# Fitting a nanobody to a DUF3870 protein

The surface this nanobody covers combines strands bearing aromatic side chains, a neighbouring loop, and a helical stretch rich in charged residues. It belongs to the target, a DUF3870 domain-containing protein from Pseudonocardiaceae.

Target sequence, possibly one domain of the protein: MDARKHMIVVGYAKVPAQSTTHATREFFSISLLVEPPDSRVLAVDSTAATAMAREWLSSLLVGADLTADDAPYLAAVDRNYVGTAAGSIKQAIRDAWRRFPAG

Starting nanobody: QVQLVESGGGLVQAGGSLRLSCAASRSDVLVIDMGWYRQAPGKQRELVADIFHNGDADYADSVKGRFTIARDNAKNTAYLQMNSLKPEDTAVYYCNAHIELLGIEELWGQGTQVTVSS

Modelled complex:
């Protein structure tokens, strides 16, 4: 990783509220590493709670083209991620794609 | 070193309207969400509304249909349009935001009094 060459694109999602009405808002995030002008994801990190979930997200998203449609990755989450965080994962993926600067 | 600048409160008759504004003092940082909490005397602070930077908004049940939250991401500013105000809406309204710097930081405004007379 070289901060002079690499770009990090961060996507955020809200975490569903626990049971508190005044607690600090929690966020889920994914970080996508790219080397412009290439738009392909080189590496992925996230705030997922377990190493297995973080590795799963990396295996899903490494090699993805941020200028192409995110729909295949959202579909893969729906098919292969069984858990309450699936919505947050999809929101974070969509957020990262939207924030990526085209061009 | 980022601050929230609030405006827009005041005294209004029941059934009236007010618009609150909250601006982050820097436009070059990501503000992940912005929103308002309110606190009436003797009560706990409660969420009123918040809005994510993608435009998704959440509202307390007590204000749904009467209040609308919006944001202008270019200015890092949120607006709360409060219509059909009731005396029970009387409270100090605090702007709240989370910003991304070297991590996620939470910010609070100093508070804005809203008073709704019957």
């Amino acid at each position: 990783m070289d901060a002079r060459k690499h770009m990090i694109v961060v996507g955020y999602a809200k975490v569903p509220a626990q049971s508190t009405t005044h607690a600090t808002r929690e966020f889920f995030s994914i970080s996508l590493l790219v080397e412009p002008p290439d738009s392909r994801v080189l590496a992925v990190d996230s705030t997922a709670a377990t190493a297995m979930a973080r590795e799963w997200l990396s295996s899903l998203l490494v090699g993805a083209d941020l200028t192409a449609d995110d729909a295949p990755y959202l579909a893969a989450v729906d098919r292969n991620y069984v858990g309450t965080a699936a919505g947050s994962i999809k929101q974070a993926i969509r957020d990262a794609w939207r924030r990526f600067p085209a061009g | 070193q980022v601050q929230l600048v609030e405006s827009g409160g005041g005294l209004v008759q029941a059934g009236g309207s007010l618009r609150l504004s909250c601006a982050a003092s820097r436009s070059d940082v990501l503000v992940i969400d912005m929103g308002w909490y309110r606190q009436a005397p003797g009560k706990q602070r409660e969420l009123v509304a918040d809005i994510f930077h993608n435009g998704d908004a959440d509202y307390a049940d007590s204000v749904k249909g009467r209040f609308t939250i919006a944001r202008d991401n270019a200015k890092n500013t949120a607006y709360l349009q409060m219509n059909s105000l009731k005396p029970e809406d009387t409270a100090v309204y605090y702007c709240n935001a989370h910003i991304e710097l070297l991590g996620i930081e939470e910010l609070w405004g100093q508070g804005t009094q809203v008073t709704v007379s019957s």

Every structure and binding outcome here is computed, not measured. Numbering is sequential along each chain and follows no antibody scheme. Each mutant is built on the running best and compared with it. All substitutions are in the binder's three recognition loops, CDR1, CDR2 and CDR3.

## 1. Position 52

What does F to Y at position 52, in CDR2, do? Predicted binding is weaker, so the starting design stays. Neither version is placed reliably on the target, so contacts cannot explain the cost of the added hydroxyl.

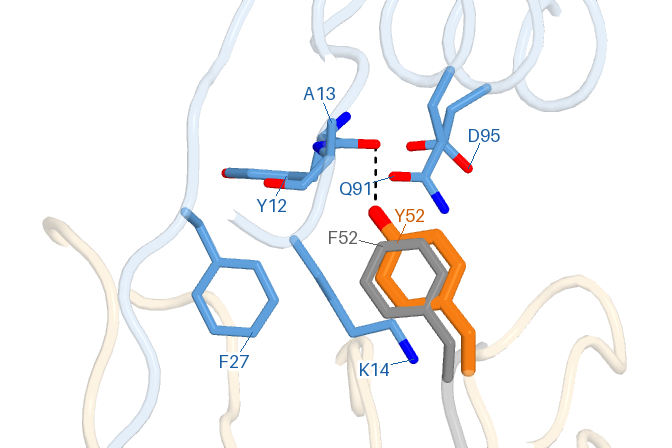
F to Y at position 52, with the old side chain gray, the new one orange, and target residues including Y12, K14 and F27 blue. Here and below, any dashes link polar atoms that lie close in one sampled model; a bond that most other predictions lack is treated as absent in the text.

## 2. Position 53

How does H to Y at position 53, also in CDR2, fare? Predicted binding is about the same, and H53 remains. The nanobody's placement is still uncertain with the larger ring.

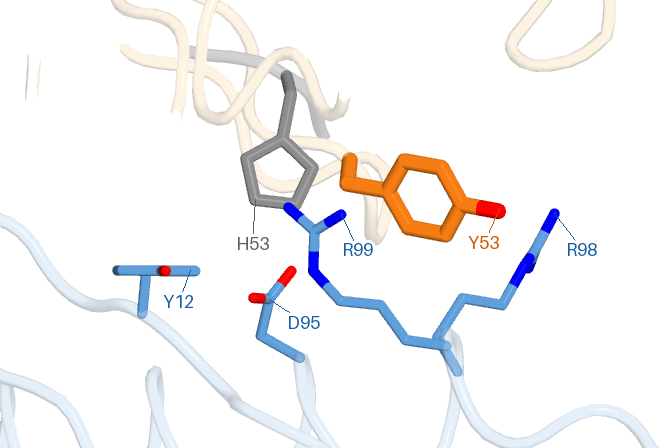
H to Y at position 53, with target Y12, D95, R98 and R99.

## 3. Position 98

What follows from H to L at position 98, in CDR3? The mutant is a poorer predicted binder and is set aside. Without a dependable binding geometry, the reason stays open.

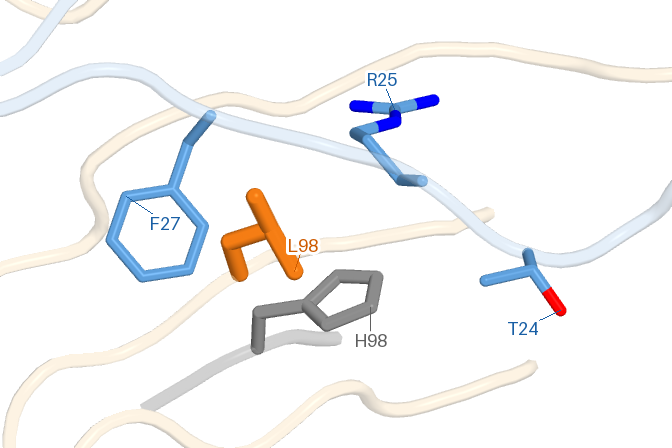
H to L at position 98, with target T24, R25 and F27.

## 4. Position 30

What about L to Y at position 30, in CDR1? Predicted binding is far stronger, and this mutant becomes the running best.

The nanobody now settles into a defined position. Its Y30 lies against target Y12 and R99 and hydrogen-bonds to target D95. Tyrosine plausibly suits this spot because it offers both a flat face for packing and a hydroxyl for the acidic neighbour.

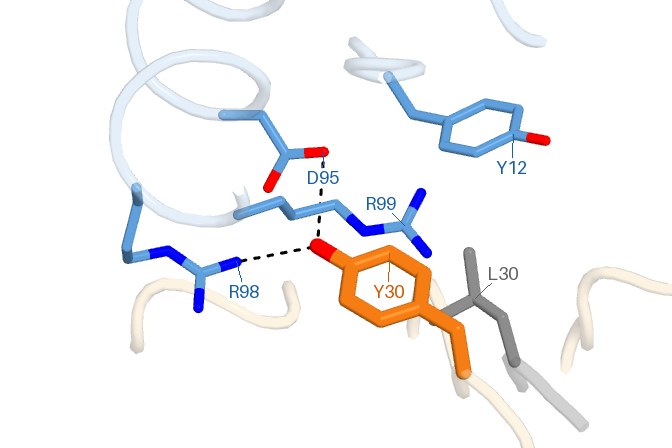
L to Y at position 30, with target Y12, D95, R98 and R99.

## 5. Positions 53, 54 and 98

What happens with H to S at position 53 and N to D at position 54 in CDR2, plus H to Y at position 98 in CDR3? The result is a better predicted binder, and all three are carried forward.

The old H53 and N54 only graze target R98. Now S53 hydrogen-bonds to target D95 and R98, and D54 to target Q91. Y98 keeps histidine's packing against target R25 and F27, reaches target T24, and hydrogen-bonds to the target's R25 backbone.

Elsewhere, binder F52 meets target F27, binder D56 forms a salt bridge with target K14, and binder E106 hydrogen-bonds to target T24, while binder W108 leaves target H22. No single substitution can claim the gain.

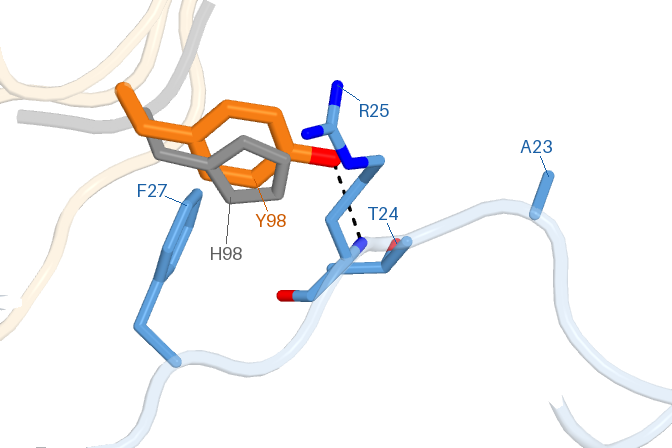
H to Y at position 98, with target T24, R25 and F27.

## 6. Positions 30, 52 and 104

How do Y to F at position 30, F to Y at position 52 and I to V at position 104, in CDR3, act together? Predicted binding is far weaker, and none is kept.

The nanobody no longer docks convincingly. The mutant removes the hydroxyl that bonds to target D95, adds one to the ring beside target A13 and K14, and shortens a side chain resting on target Y12 and F27. Any of these could contribute.

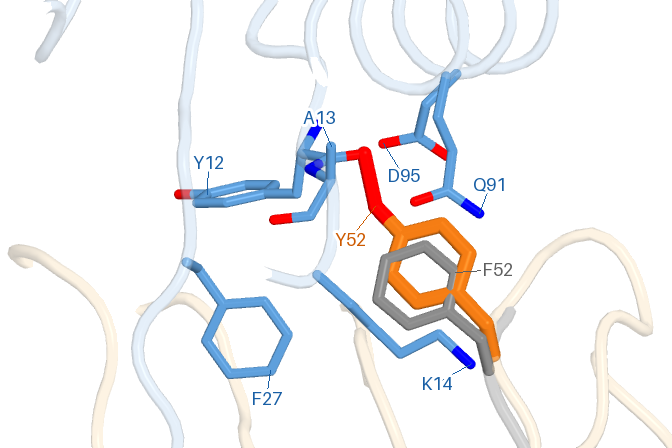
F to Y at position 52, with target Y12, A13, K14, F27 and Q91.

## 7. Position 98

What does Y to I at position 98 do? It gives a much poorer predicted binder, so Y98 stays.

Isoleucine still touches target R25 and F27 but loses the backbone hydrogen bond and the contact with target T24. The links from binder D56 to target K14 and binder E106 to target T24 also go. A short, nonpolar side chain seems unable to replace tyrosine's reach and polar tip.

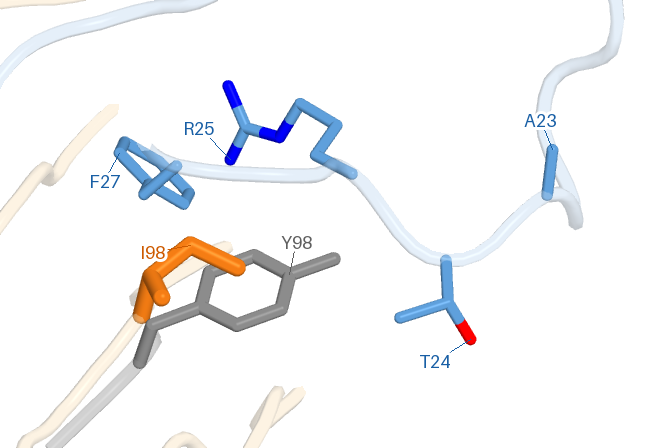
Y to I at position 98, with target T24, R25 and F27.

## 8. Position 30

How does Y to M at position 30 turn out? Predicted binding is much weaker, and the running best stands.

Methionine retains packing with target R99 but loses target Y12 and D95, while binder Y98 and E106 lose target T24. A flexible chain without a hydroxyl probably cannot span strand and helix as tyrosine does.

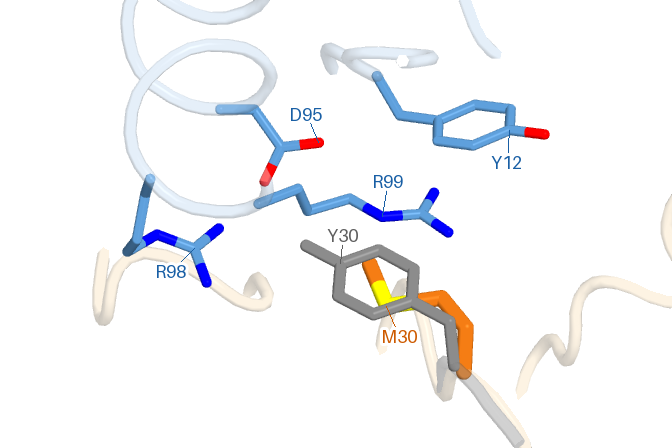
Y to M at position 30, with target Y12, D95 and R99.

## 9. Position 100

What is the effect of E to Q at position 100, in CDR3? The mutant is a poorer predicted binder, so E100 is retained.

Both side chains pack against and hydrogen-bond to target Y12, but the salt bridge to target R99 becomes an ordinary hydrogen bond. Their shapes are so similar that the lost charge is the likely cause. New contacts with target H22 do not compensate.

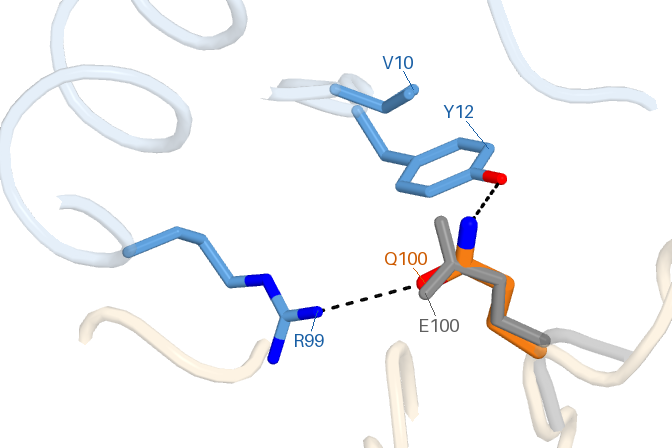
E to Q at position 100, with target V10, Y12 and R99.

## 10. Position 30

And Y to I at position 30? Predicted binding is far weaker, and the substitution is dropped.

Like methionine, isoleucine holds on to target R99 but not Y12 or D95. Binder E100 also loses its salt bridge to target R99. Hydrophobic bulk alone appears insufficient here.

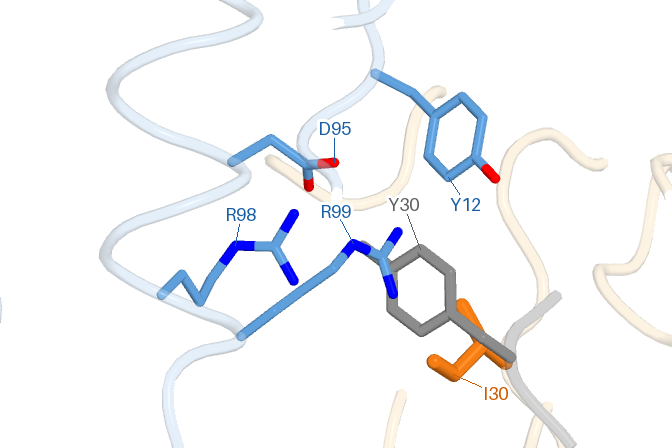
Y to I at position 30, with target Y12, D95 and R99.

## 11. Position 30

What does Y to F at position 30 do by itself? It makes a poorer predicted binder, though the drop is smaller than with methionine or isoleucine. Y30 stays.

Phenylalanine preserves packing against target Y12 and R99 but cannot hydrogen-bond to target D95. This intermediate result suggests that the ring and the hydroxyl each contribute, although contacts with the target loop also shift.

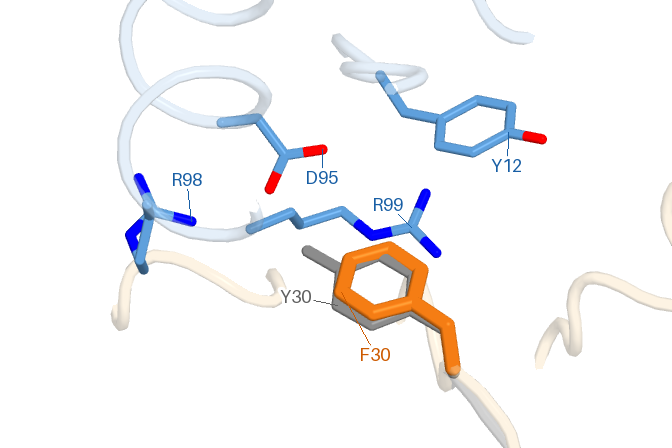
Y to F at position 30, with target Y12, D95 and R99.

## 12. Position 52

What comes of F to L at position 52? Predicted binding is weaker, so F52 remains.

The ring touches target Y12, A13, K14, F27 and Q91, of which leucine keeps only K14 and Q91. Binder D56 also trades its salt bridge with target K14 for a hydrogen bond to target Q91. Leucine is probably too small to cover this patch.

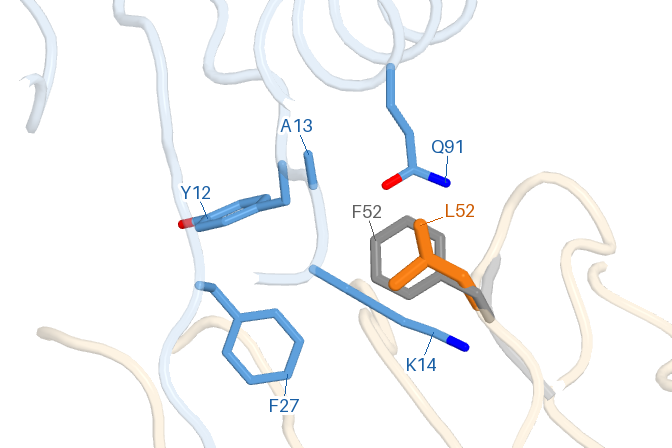
F to L at position 52, with target Y12, A13, K14, F27 and Q91.

## 13. Position 33

How does D to L at position 33, in CDR1, fare? This mutant is a better predicted binder and becomes the running best.

Aspartate forms a salt bridge with target R25 and touches target F27, whereas leucine packs against both. The gain comes despite losing that bridge and the one from binder D50 to target K14. Burying a charge beside an aromatic ring may cost more than the pairing repays, while leucine suits both the ring and arginine's hydrocarbon stem.

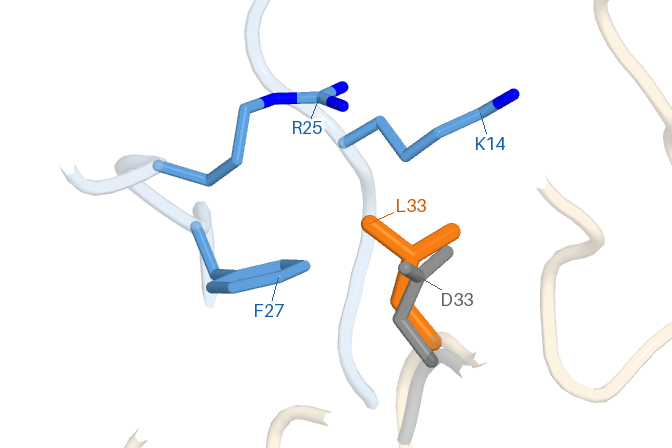
D to L at position 33, with target K14, R25 and F27.

## 14. Positions 53, 98 and 100

What results from combining S to D at position 53, Y to F at position 98 and E to W at position 100? Predicted binding is far weaker, and all three are discarded.

No reliable placement survives. Possible causes include a new negative charge near target D95, loss of the hydrogen bond to the target's R25 backbone, and a bulky ring replacing the charged partner of target R99. Their effects cannot be separated.

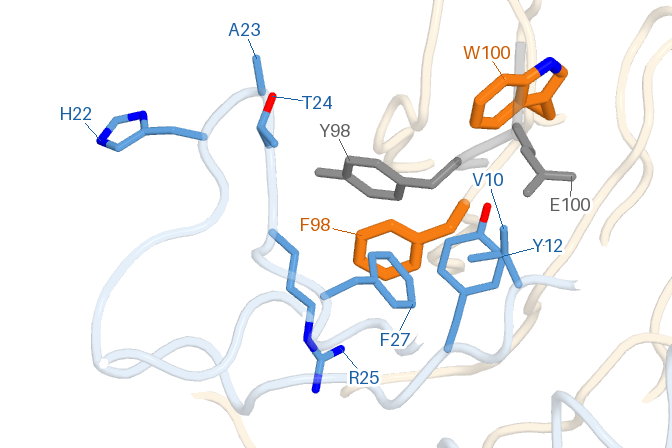
Y to F at position 98 and E to W at position 100, with target V10, Y12, R25 and F27.

## 15. Position 104

What does I to P at position 104 do? Predicted binding is essentially unchanged, and I104 stays. Proline rests on target Y12 and F27 as isoleucine does, which suggests some freedom in the shape of this nonpolar contact.

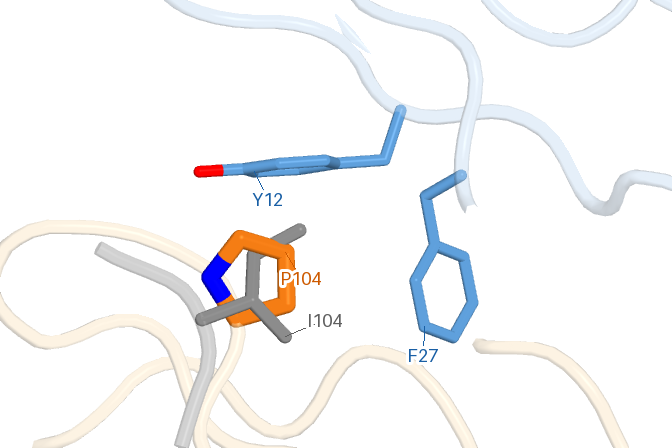
I to P at position 104, with target Y12 and F27.

## 16. Position 98

How does Y to I at position 98 behave now that binder L33 is present? Again it gives a far poorer predicted binder and is not kept.

Packing with target R25 and F27 persists, but the backbone hydrogen bond disappears. A new hydrogen bond from binder Y37 to target R25 does not make up the difference.

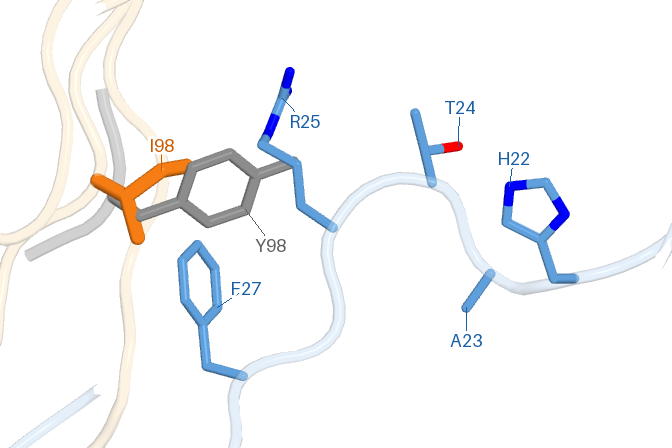
Y to I at position 98, with target H22, T24, R25 and F27.

## 17. Positions 30, 98 and 104

What happens with Y to L at position 30, Y to H at position 98 and I to L at position 104? Predicted binding is much weaker, and the running best is unchanged.

L30 keeps only target R99, H98 keeps only target F27, and binder E100 loses its salt bridge. L104 still meets target Y12 and F27, so the missing tyrosines are the likelier cause, though this mutant cannot isolate them.

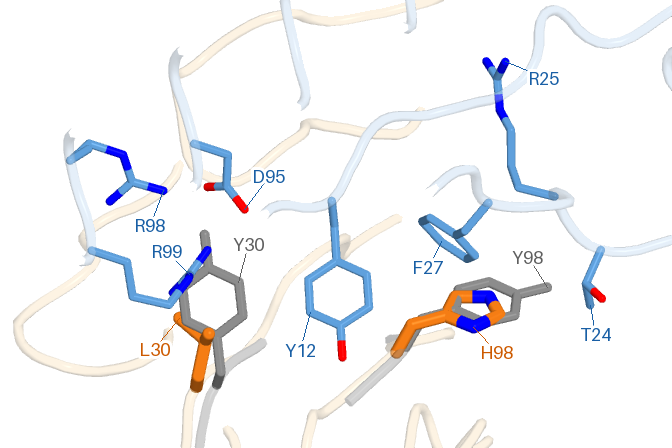
Y to H at position 98 and Y to L at position 30, with target Y12, R25, F27, D95 and R99.

## What this target wants from a binder

The best design overall differs from the start by Y30, L33, S53, D54 and Y98. It is a far better predicted binder, with an interface modelled at moderate confidence.

Final sequence: QVQLVESGGGLVQAGGSLRLSCAASRSDVYVILMGWYRQAPGKQRELVADIFSDGDADYADSVKGRFTIARDNAKNTAYLQMNSLKPEDTAVYYCNAYIELLGIEELWGQGTQVTVSS

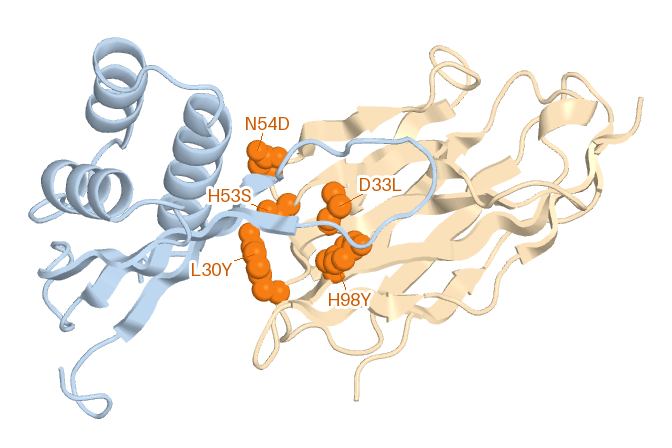
The whole final complex, with the target pale blue, the binder pale orange, and side chains that differ from the start as orange spheres.

The predictions favor aromatic and nonpolar side chains around target Y12 and F27. Tyrosine is preferred at binder positions 30 and 98, where it combines packing with hydrogen bonds to target D95 and the target's R25 backbone, respectively. Position 52 favors phenylalanine, position 33 favors leucine over aspartate, and position 104 accepts isoleucine or proline.

Around that core, the predictions favor polar partners. Binder E100 pairs with target R99, while S53 and D54, introduced only as part of a group, hydrogen-bond to the target helix. Binder D50 pairs with target R25, and binder D56 and D58 with target K14, although no mutant tests those positions.

The predictions argue against aliphatic replacements at positions 30, 52 and 98, removing the hydroxyl at 30, or neutralizing 100. They also suggest judging each salt bridge by its surroundings: the one at position 100 appears worth keeping, while position 33 does better with nonpolar packing.